Side-chain replacements in a minibinder against a CheY-like response regulator

The starting design was an 84-residue minibinder that laid two helices against its target, a response regulator with a CheY-like receiver domain and a winged-helix DNA-binding domain. All structures and binding effects described here were predicted by computation, and none was measured.

Target sequence used: MPSILVIEDDDAIQSLVEDALNEGGFETAVASTGEEAVTLLKGGVATYRGLVTDINLLGRFNGWEVARAAREVDPSFPVVYMSGVAADEWRVQGVPNSIMLQKPFAPVQLVTAVSHLLNGCLSPKAPDAPSG

Starting design: SRRRVREQLEYLLKEIEEAKRADFSPEEKLEFLDSILGWAAFIRRRHEAAEAAGEGAAEDEAVTPEEIEALFREVERLAFLFAQ

Here is the predicted structure of the unmutated complex.
């Protein structure tokens, strides 16, 4: 089953994001740097069903660049950004049809965002969010 | 594991401390509080489920249940204080 690729260099945030996504029914894989993420995506983007990435990553590649690399291989690849900063940069640098979650976001917002992107074309007027 | 839970709670404490250095509006402070409490509740629920299932039976003696509970209380205390 293809995994959600999580890109985060802080171990605590990484574990929280994985725990939330796993509880939401998603398998996860982790990259601690943008370079690692790009390598994984170019090696087989079909291994992954979507990307959840922090924007500010140490090293050469930030989250904007990782998302663009994913979209070079799969133009519709689902992308969720985790950001501590304003939406203005997202409007300029974000890939089309992505979601930005501004930190701090709640766990349910993360799972909902990923679920929405994976089902977005199939749920334009979906029923109310499930209770519970 | 309790070590994982401690690290997650310490991250929340770090986020609260960093938030004090930002210029949050009163509305943004309430949103921040709600998000932090949401994560704390999420962590607590998973922690309690793992403890009930007996996971970590040979876990680190360096992290006690009392230590974990104190961290939950501190996260909540500091988050409410920040939002005042």
């Amino acid at each position: 089953m293809p995994s959600i690729l999580v890109i985060e260099d802080d171990d605590a945030i990484q574990s929280l994001v994985e725990d939330a996504l796993n509880e939401g029914g998603f398998e996860t894989a982790v990259a601690s740097t943008g370079e690692e993420a790009v390598t994984l995506l170019k090696g087989g983007v079909a291994t992954y069903r979507g990307l959840v990435t922090d924007i500010n990553l140490l090293g050469r590649f930030n989250g904007w660049e990782v998302a663009r690399a994913a979209r070079e291989v799969d133009p519709s690849f689902p992308v969720v950004y985790m950001s501590g900063v304003a939406a203005d940069e997202w409007r300029v640098q974000g890939v089309p049809n992505s979601i930005m979650l501004q930190k701090p976001f709640a766990p349910v917002q993360l799972v909902t965002a990923v679920s929405h992107l994976l089902n977005g074309c199939l749920s334009p007027k979906a029923p109310d969010a499930p209770s519970g | 594991s309790r070590r994982r839970v401690r690290e997650q709670l310490e991250y929340l404490l770090k986020e609260i401390e960093e938030a004090k250095r930002a210029d949050f509006s009163p509305e943004e402070k309430l949103e921040f509080l709600d998000s932090i409490l949401g994560w704390a509740a999420f962590i607590r629920r998973r922690h309690e489920a793992a403890e009930a299932a007996g996971e970590g039976a040979a876990e680190d003696e360096a992290v006690t249940p009392e230590e974990i509970e104190a961290l939950f209380r501190e996260v909540e205390r500091l988050a409410f204080l920040f939002a005042q």

From the binder's first helix, Arg4 formed a salt bridge with target Asp19, Gln8 hydrogen-bonded to target Ser15 and Asp19, and Tyr11 lay against target Ala12, Ile13 and Leu16. From the second, Phe32, Ser35 and Trp39 met the target loop spanning Pro104 to Pro107. Binder Phe42 and Ile43 added nonpolar contact, while binder Arg45 and Arg46 faced the acidic patch of target Asp19 and Glu23. Each mutant was built from and compared with the incumbent, the best design up to that point.

Basically, F42R/I43V pushed predicted binding downward. Binder Phe42 had rested against target Asp19, Ala20, Glu23 and Pro107; arginine formed a salt bridge with Glu23 but gave up Asp19. At binder position 43, the shorter valine scarcely reached target Leu16. Reduced nonpolar coverage was a plausible cause, although the replacements could not be separated here.

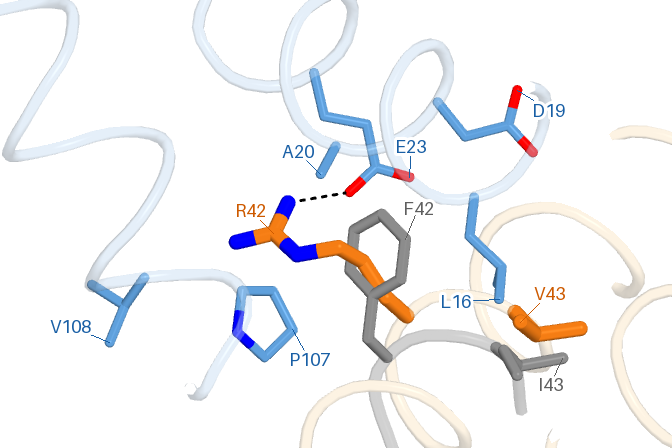
F42R/I43V, with old side chains in gray, new ones in orange, and target residues including Leu16, Glu23 and Pro107 in blue. These views use one predicted model apiece and draw its polar contacts as dashes; only those that persist from model to model count as bonds in the text.

It seemed that G38F, when placed in the incumbent, was inconsequential for predicted binding. Binder Gly38 had only grazed target Pro107, whereas phenylalanine leaned on target Ala106. Extra contact with this small loop residue apparently offered little, and the starting design was retained.

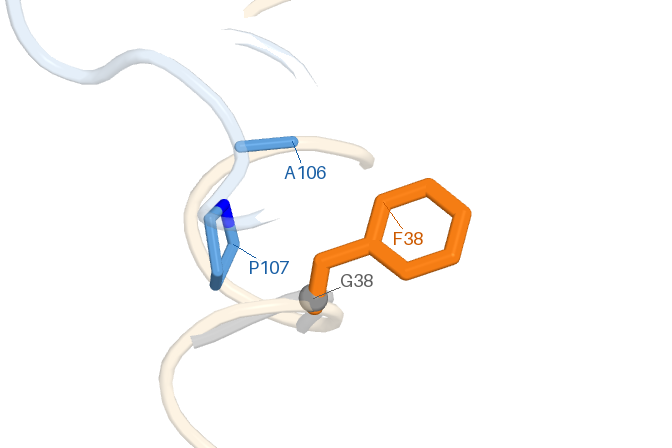
G38F beside target Ala106 and Pro107.

All told, the Q8V mutant was predicted to bind the target far more weakly. Valine preserved the contact with target Leu16 but could not make the glutamine's hydrogen bonds to target Ser15 and Asp19. A new hydrogen bond from binder Arg4 to target Ser15 evidently did not compensate.

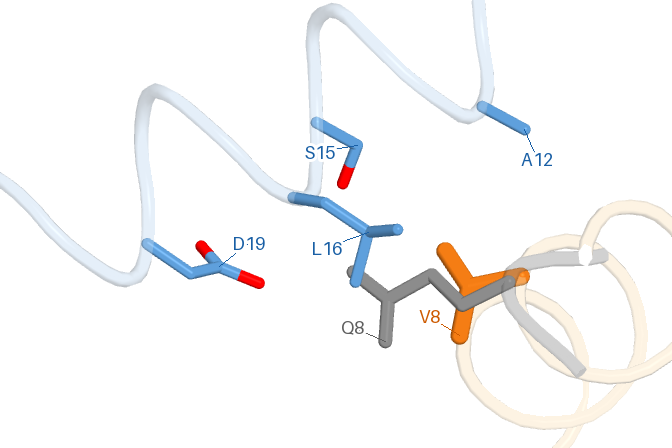
Q8V with target Ala12, Ser15, Leu16 and Asp19.

Against the target, the Q8M mutant was computed to perform far worse than the incumbent. Methionine, similar in length to glutamine, touched target Ser15, Leu16 and Asp19 but lacked the hydrogen bonds. This suggested that the site needed the polar amide as well as the reach.

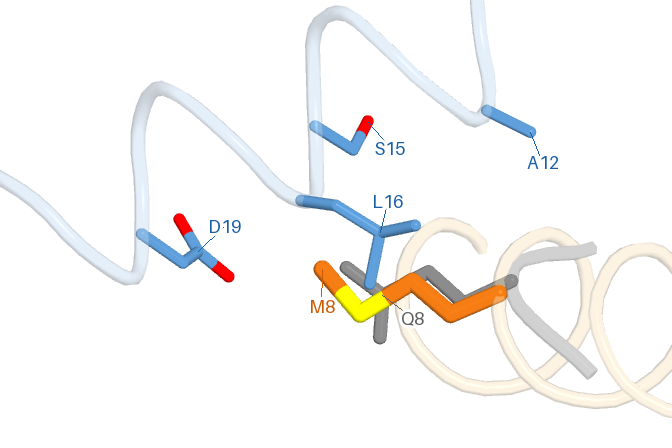
Q8M with target Ser15, Leu16 and Asp19.

The modelled interaction between the target and the R46L mutant was essentially unaffected. Binder Arg46 had formed salt bridges with target Asp19 and Glu23, while leucine simply rested against Asp19. Those bridges may have been worth little, as is common when water competes for the charges. The replacement was not kept.

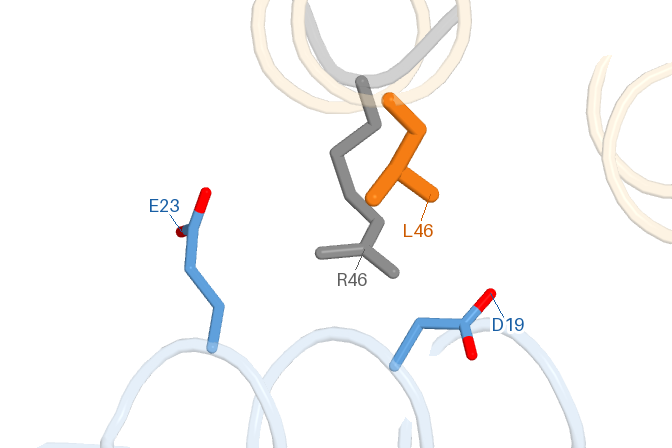
R46L facing target Asp19 and Glu23.

The F42W/R46G pair pushed predicted binding sharply downward. The original binder residues had together covered target Asp19, Ala20, Glu23 and Pro107, but the mutant could not be placed reliably, leaving its contacts unknown. The larger ring may have fitted poorly, or glycine may have loosened the helix.

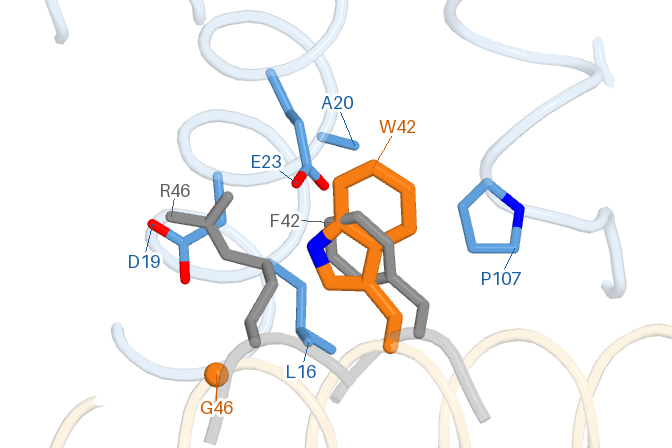
F42W/R46G with target Asp19, Ala20, Glu23 and Pro107.

Placed in the incumbent, Q8Y appeared highly unfavorable to predicted binding. Tyrosine hydrogen-bonded to target Asp19 and touched target Ala12, Ser15 and Leu16, but lost the hydrogen bond to Ser15. The salt bridges from binder Arg4 to target Asp19 and binder Arg46 to target Glu23 also disappeared, as did the contact of binder Tyr11 with target Ala12. The ring probably disturbed the surrounding interface.

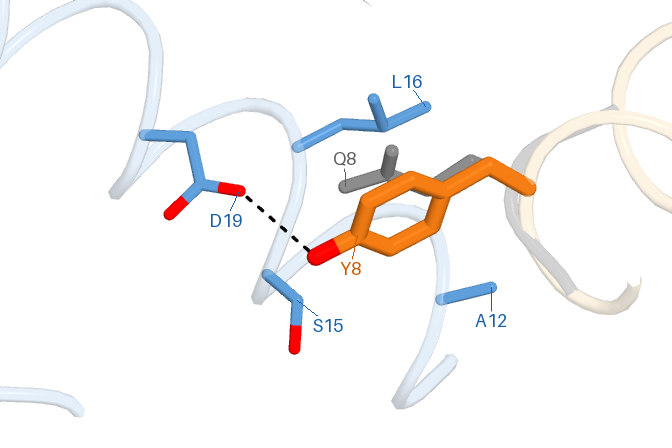
Q8Y among target Ala12, Ser15, Leu16 and Asp19.

Overall, the K14R/R45P mutant was predicted to bind the target more strongly. Binder Lys14 had hardly reached target Asp10, whereas arginine formed a salt bridge with it. Proline at binder position 45 gave up the bridge to target Glu23 and made no lasting contact, and binder Glu15 came against target Pro104. Arginine's longer reach was a plausible source of the gain, particularly as proline usually strains a helix, but neither replacement was tested alone. Both were carried forward in the new incumbent.

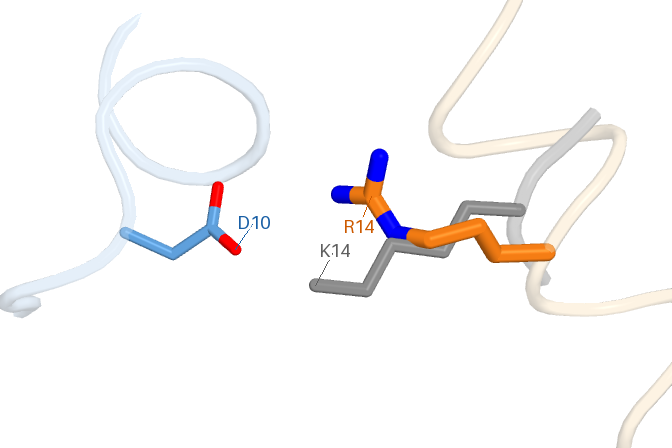
K14R beside target Asp10.

Against the target, the Y11E/F32I mutant was expected to perform on par with the incumbent. Binder Tyr11 had contacted target Ile13 and Leu16; glutamate touched target Ala12 and Ile13 and sat near the like charge of target Asp10. Binder Ile32 kept the phenylalanine's contact with target Pro104. Binder Arg14 lost its salt bridge, binder Glu15 left Pro104, and binder Ser35 moved its hydrogen bond from the backbone of target Pro104 to that of Phe105. The contacts did not explain why these losses were tolerated, and the incumbent stood.

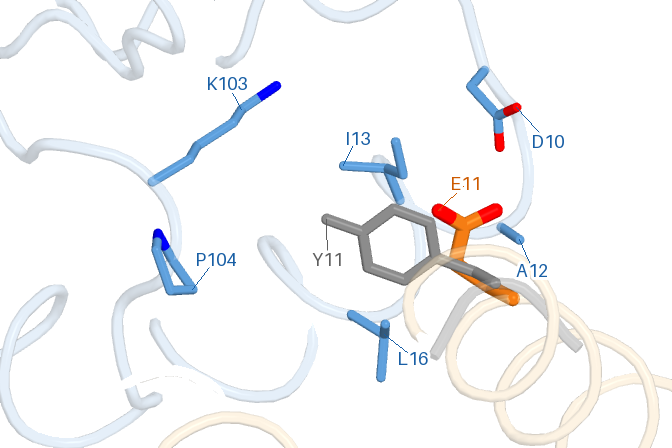
Y11E with target Asp10, Ala12, Ile13 and Leu16.

The modelled interaction with the target benefited from S35I. Binder Ser35 had touched target Pro104 and Phe105 and hydrogen-bonded to the Pro104 backbone. Isoleucine gave up that bond but extended the contact to target Ala106. Although binder Glu15 and Ile36 lost touch with Pro104, a branched hydrocarbon apparently suited this nonpolar stretch of loop better. S35I joined the incumbent.

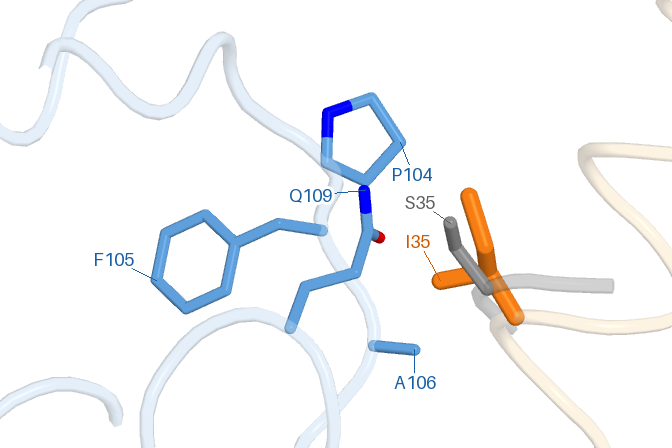
S35I with target Pro104, Phe105, Ala106 and Gln109.

On its own, F42R pushed predicted binding downward. Arginine paired with target Glu23 and still met target Pro107, but lost the ring's contacts with target Asp19 and Ala20. Binder Arg4 also lost a hydrogen bond to the backbone of target Ser15. Despite the acidic surroundings, a salt bridge seemed a poor exchange for the phenyl ring.

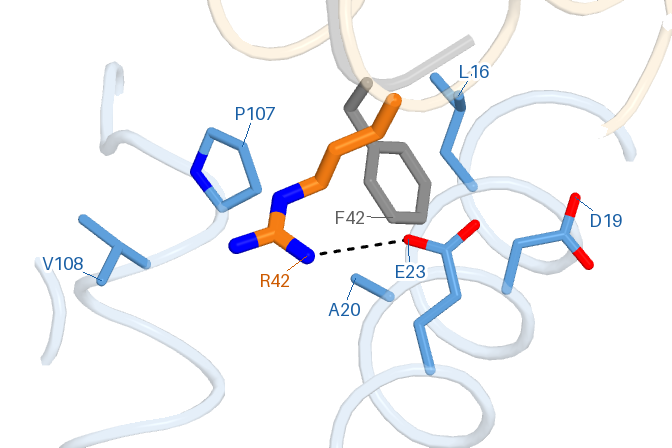
F42R with target Asp19, Ala20, Glu23 and Pro107.

It seemed that Q8S, introduced into the incumbent, was strongly unfavorable to computed binding. Serine retained contact with target Leu16 but not the hydrogen bonds to target Ser15 and Asp19, and binder Arg4 lost its bond to the Ser15 backbone. Though polar, serine was presumably too short to stand in for glutamine.

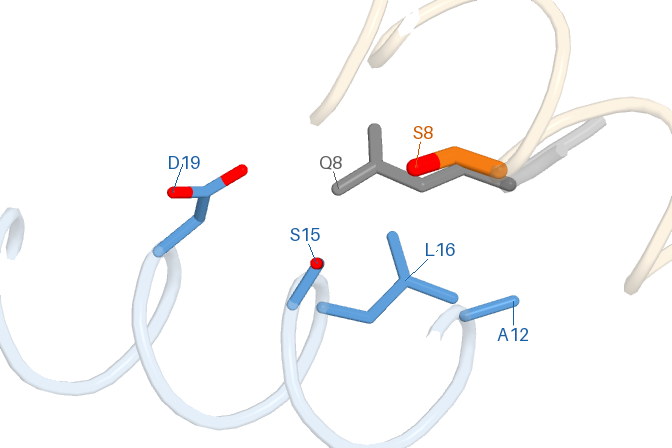
Q8S near target Ser15, Leu16 and Asp19.

All told, the I35W mutant was expected to bind the target more weakly. Binder Ile35 had spanned target Pro104, Phe105 and Ala106, whereas tryptophan met only Pro104. A new salt bridge between binder Arg4 and target Glu18 did not make up the difference. The loop appeared to reward fit over bulk, and isoleucine stayed.

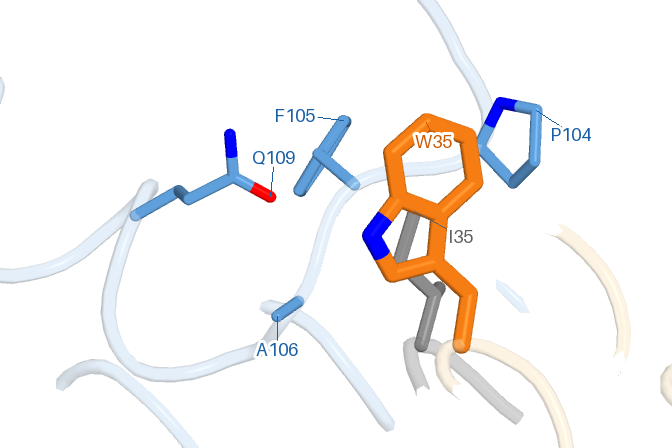
I35W beside target Pro104, Phe105 and Ala106.

Against the target, the W39L mutant was predicted to perform better than the incumbent. Binder Trp39 had contacted target Leu16, Ala20, Phe105, Ala106 and Pro107 and hydrogen-bonded to the Phe105 backbone; leucine kept only Pro107. Binder Glu15 regained target Pro104, and binder Glu7 approached the like charge of target Asp11. These contacts did not account for the gain, although a smaller side chain may have let the helices settle more comfortably. W39L was carried forward.

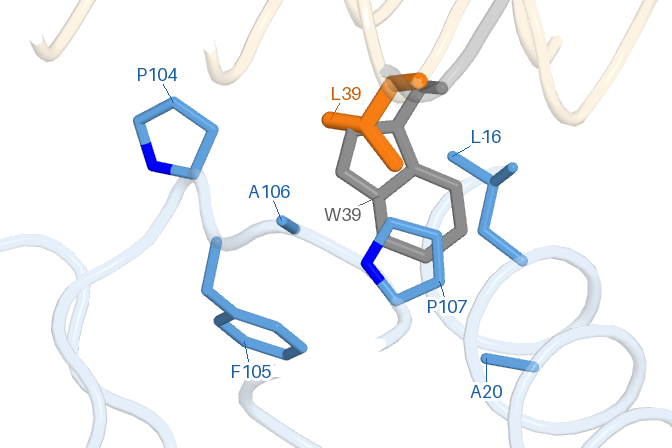
W39L with target Leu16, Ala20 and the loop from Pro104 to Pro107.

The computed interaction between the target and the R4Q/F42N mutant suffered severely. Binder Arg4 had formed a salt bridge with target Asp19, and binder Phe42 had linked the target helix around Ala20 to target Pro107. No dependable arrangement of the mutant complex emerged. Loss of the charge, the ring or both could have been responsible.

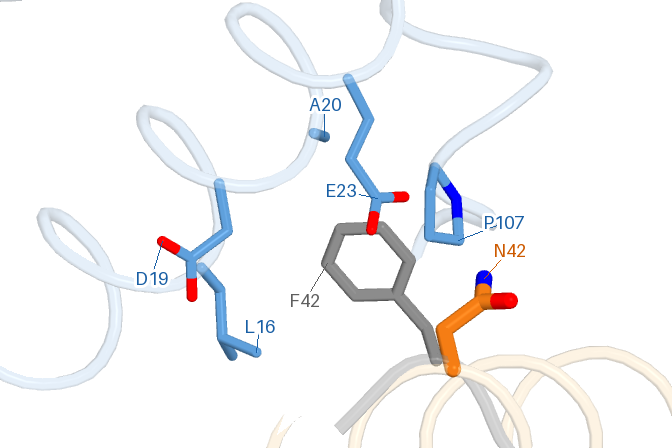
F42N with target Asp19, Ala20, Glu23 and Pro107.

In essence, Q8W pushed predicted binding downward. Tryptophan spread over target Ala12, Ser15, Leu16 and Asp19 and kept a hydrogen bond to Ser15, but not to Asp19. Binder Phe42 gained contact with target Leu16, while binder Arg4 lost its salt bridge to target Asp19. Broader contact apparently could not replace the polar bonds to that aspartate.

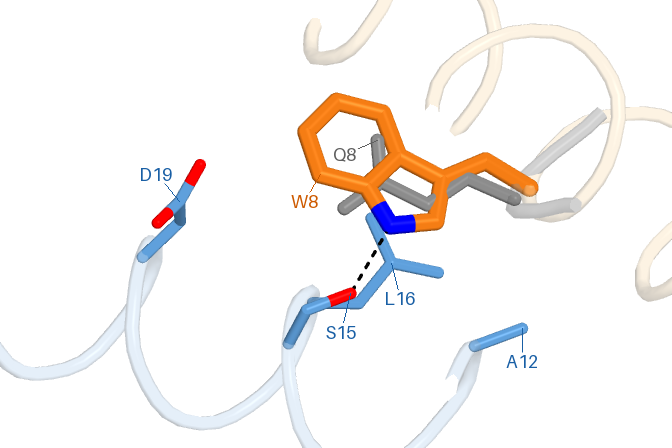
Q8W among target Ala12, Ser15, Leu16 and Asp19.

When placed in the incumbent, R4Q/E15V seemed very unfavorable to predicted binding. Binder Gln4 still touched target Ser15 but lacked the arginine's salt bridge to target Asp19, while binder Val15 met target Pro104 as glutamate had. The missing bridge was the likelier cause, though R4Q was never tested alone.

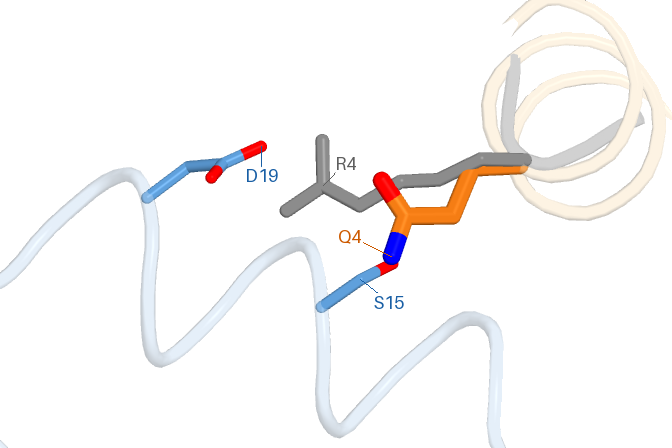
R4Q beside target Ser15 and Asp19.

The best design overall carried K14R/S35I/W39L/R45P. It was predicted to bind far better than the starting design, and its interface was modelled with confidence.

Final design: SRRRVREQLEYLLREIEEAKRADFSPEEKLEFLDIILGLAAFIRPRHEAAEAAGEGAAEDEAVTPEEIEALFREVERLAFLFAQ

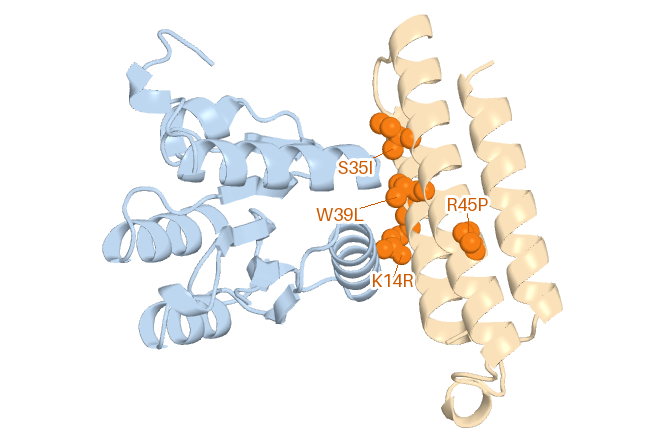
The final complex, with the target in pale blue, the binder in pale orange, and side chains that differ from the start as orange spheres.

Taken together, the predictions favored a binder with precise polar contacts on its first helix. Binder position 8 needed glutamine, the only residue tried there that hydrogen-bonded to both target Ser15 and Asp19; shorter, nonpolar and aromatic alternatives all fared worse. Arginines at binder positions 4 and 14, facing target Asp19 and Asp10, were also favored, although that evidence came only from paired replacements.

On the second helix, the predictions favored moderately sized nonpolar side chains: binder Ile35 and Leu39 along the target loop from Pro104 to Pro107, and binder Phe42 between that loop and the target helix. Binder positions 11, 32, 38 and 46 tolerated change in at least one mutant, and the salt bridge from position 45 appeared dispensable. The choices to avoid were replacing binder Gln8, removing the charge at position 4, trading Phe42 for a charged or polar residue, and placing tryptophan at 35 or 39, where smaller aliphatic side chains gave better predicted binding.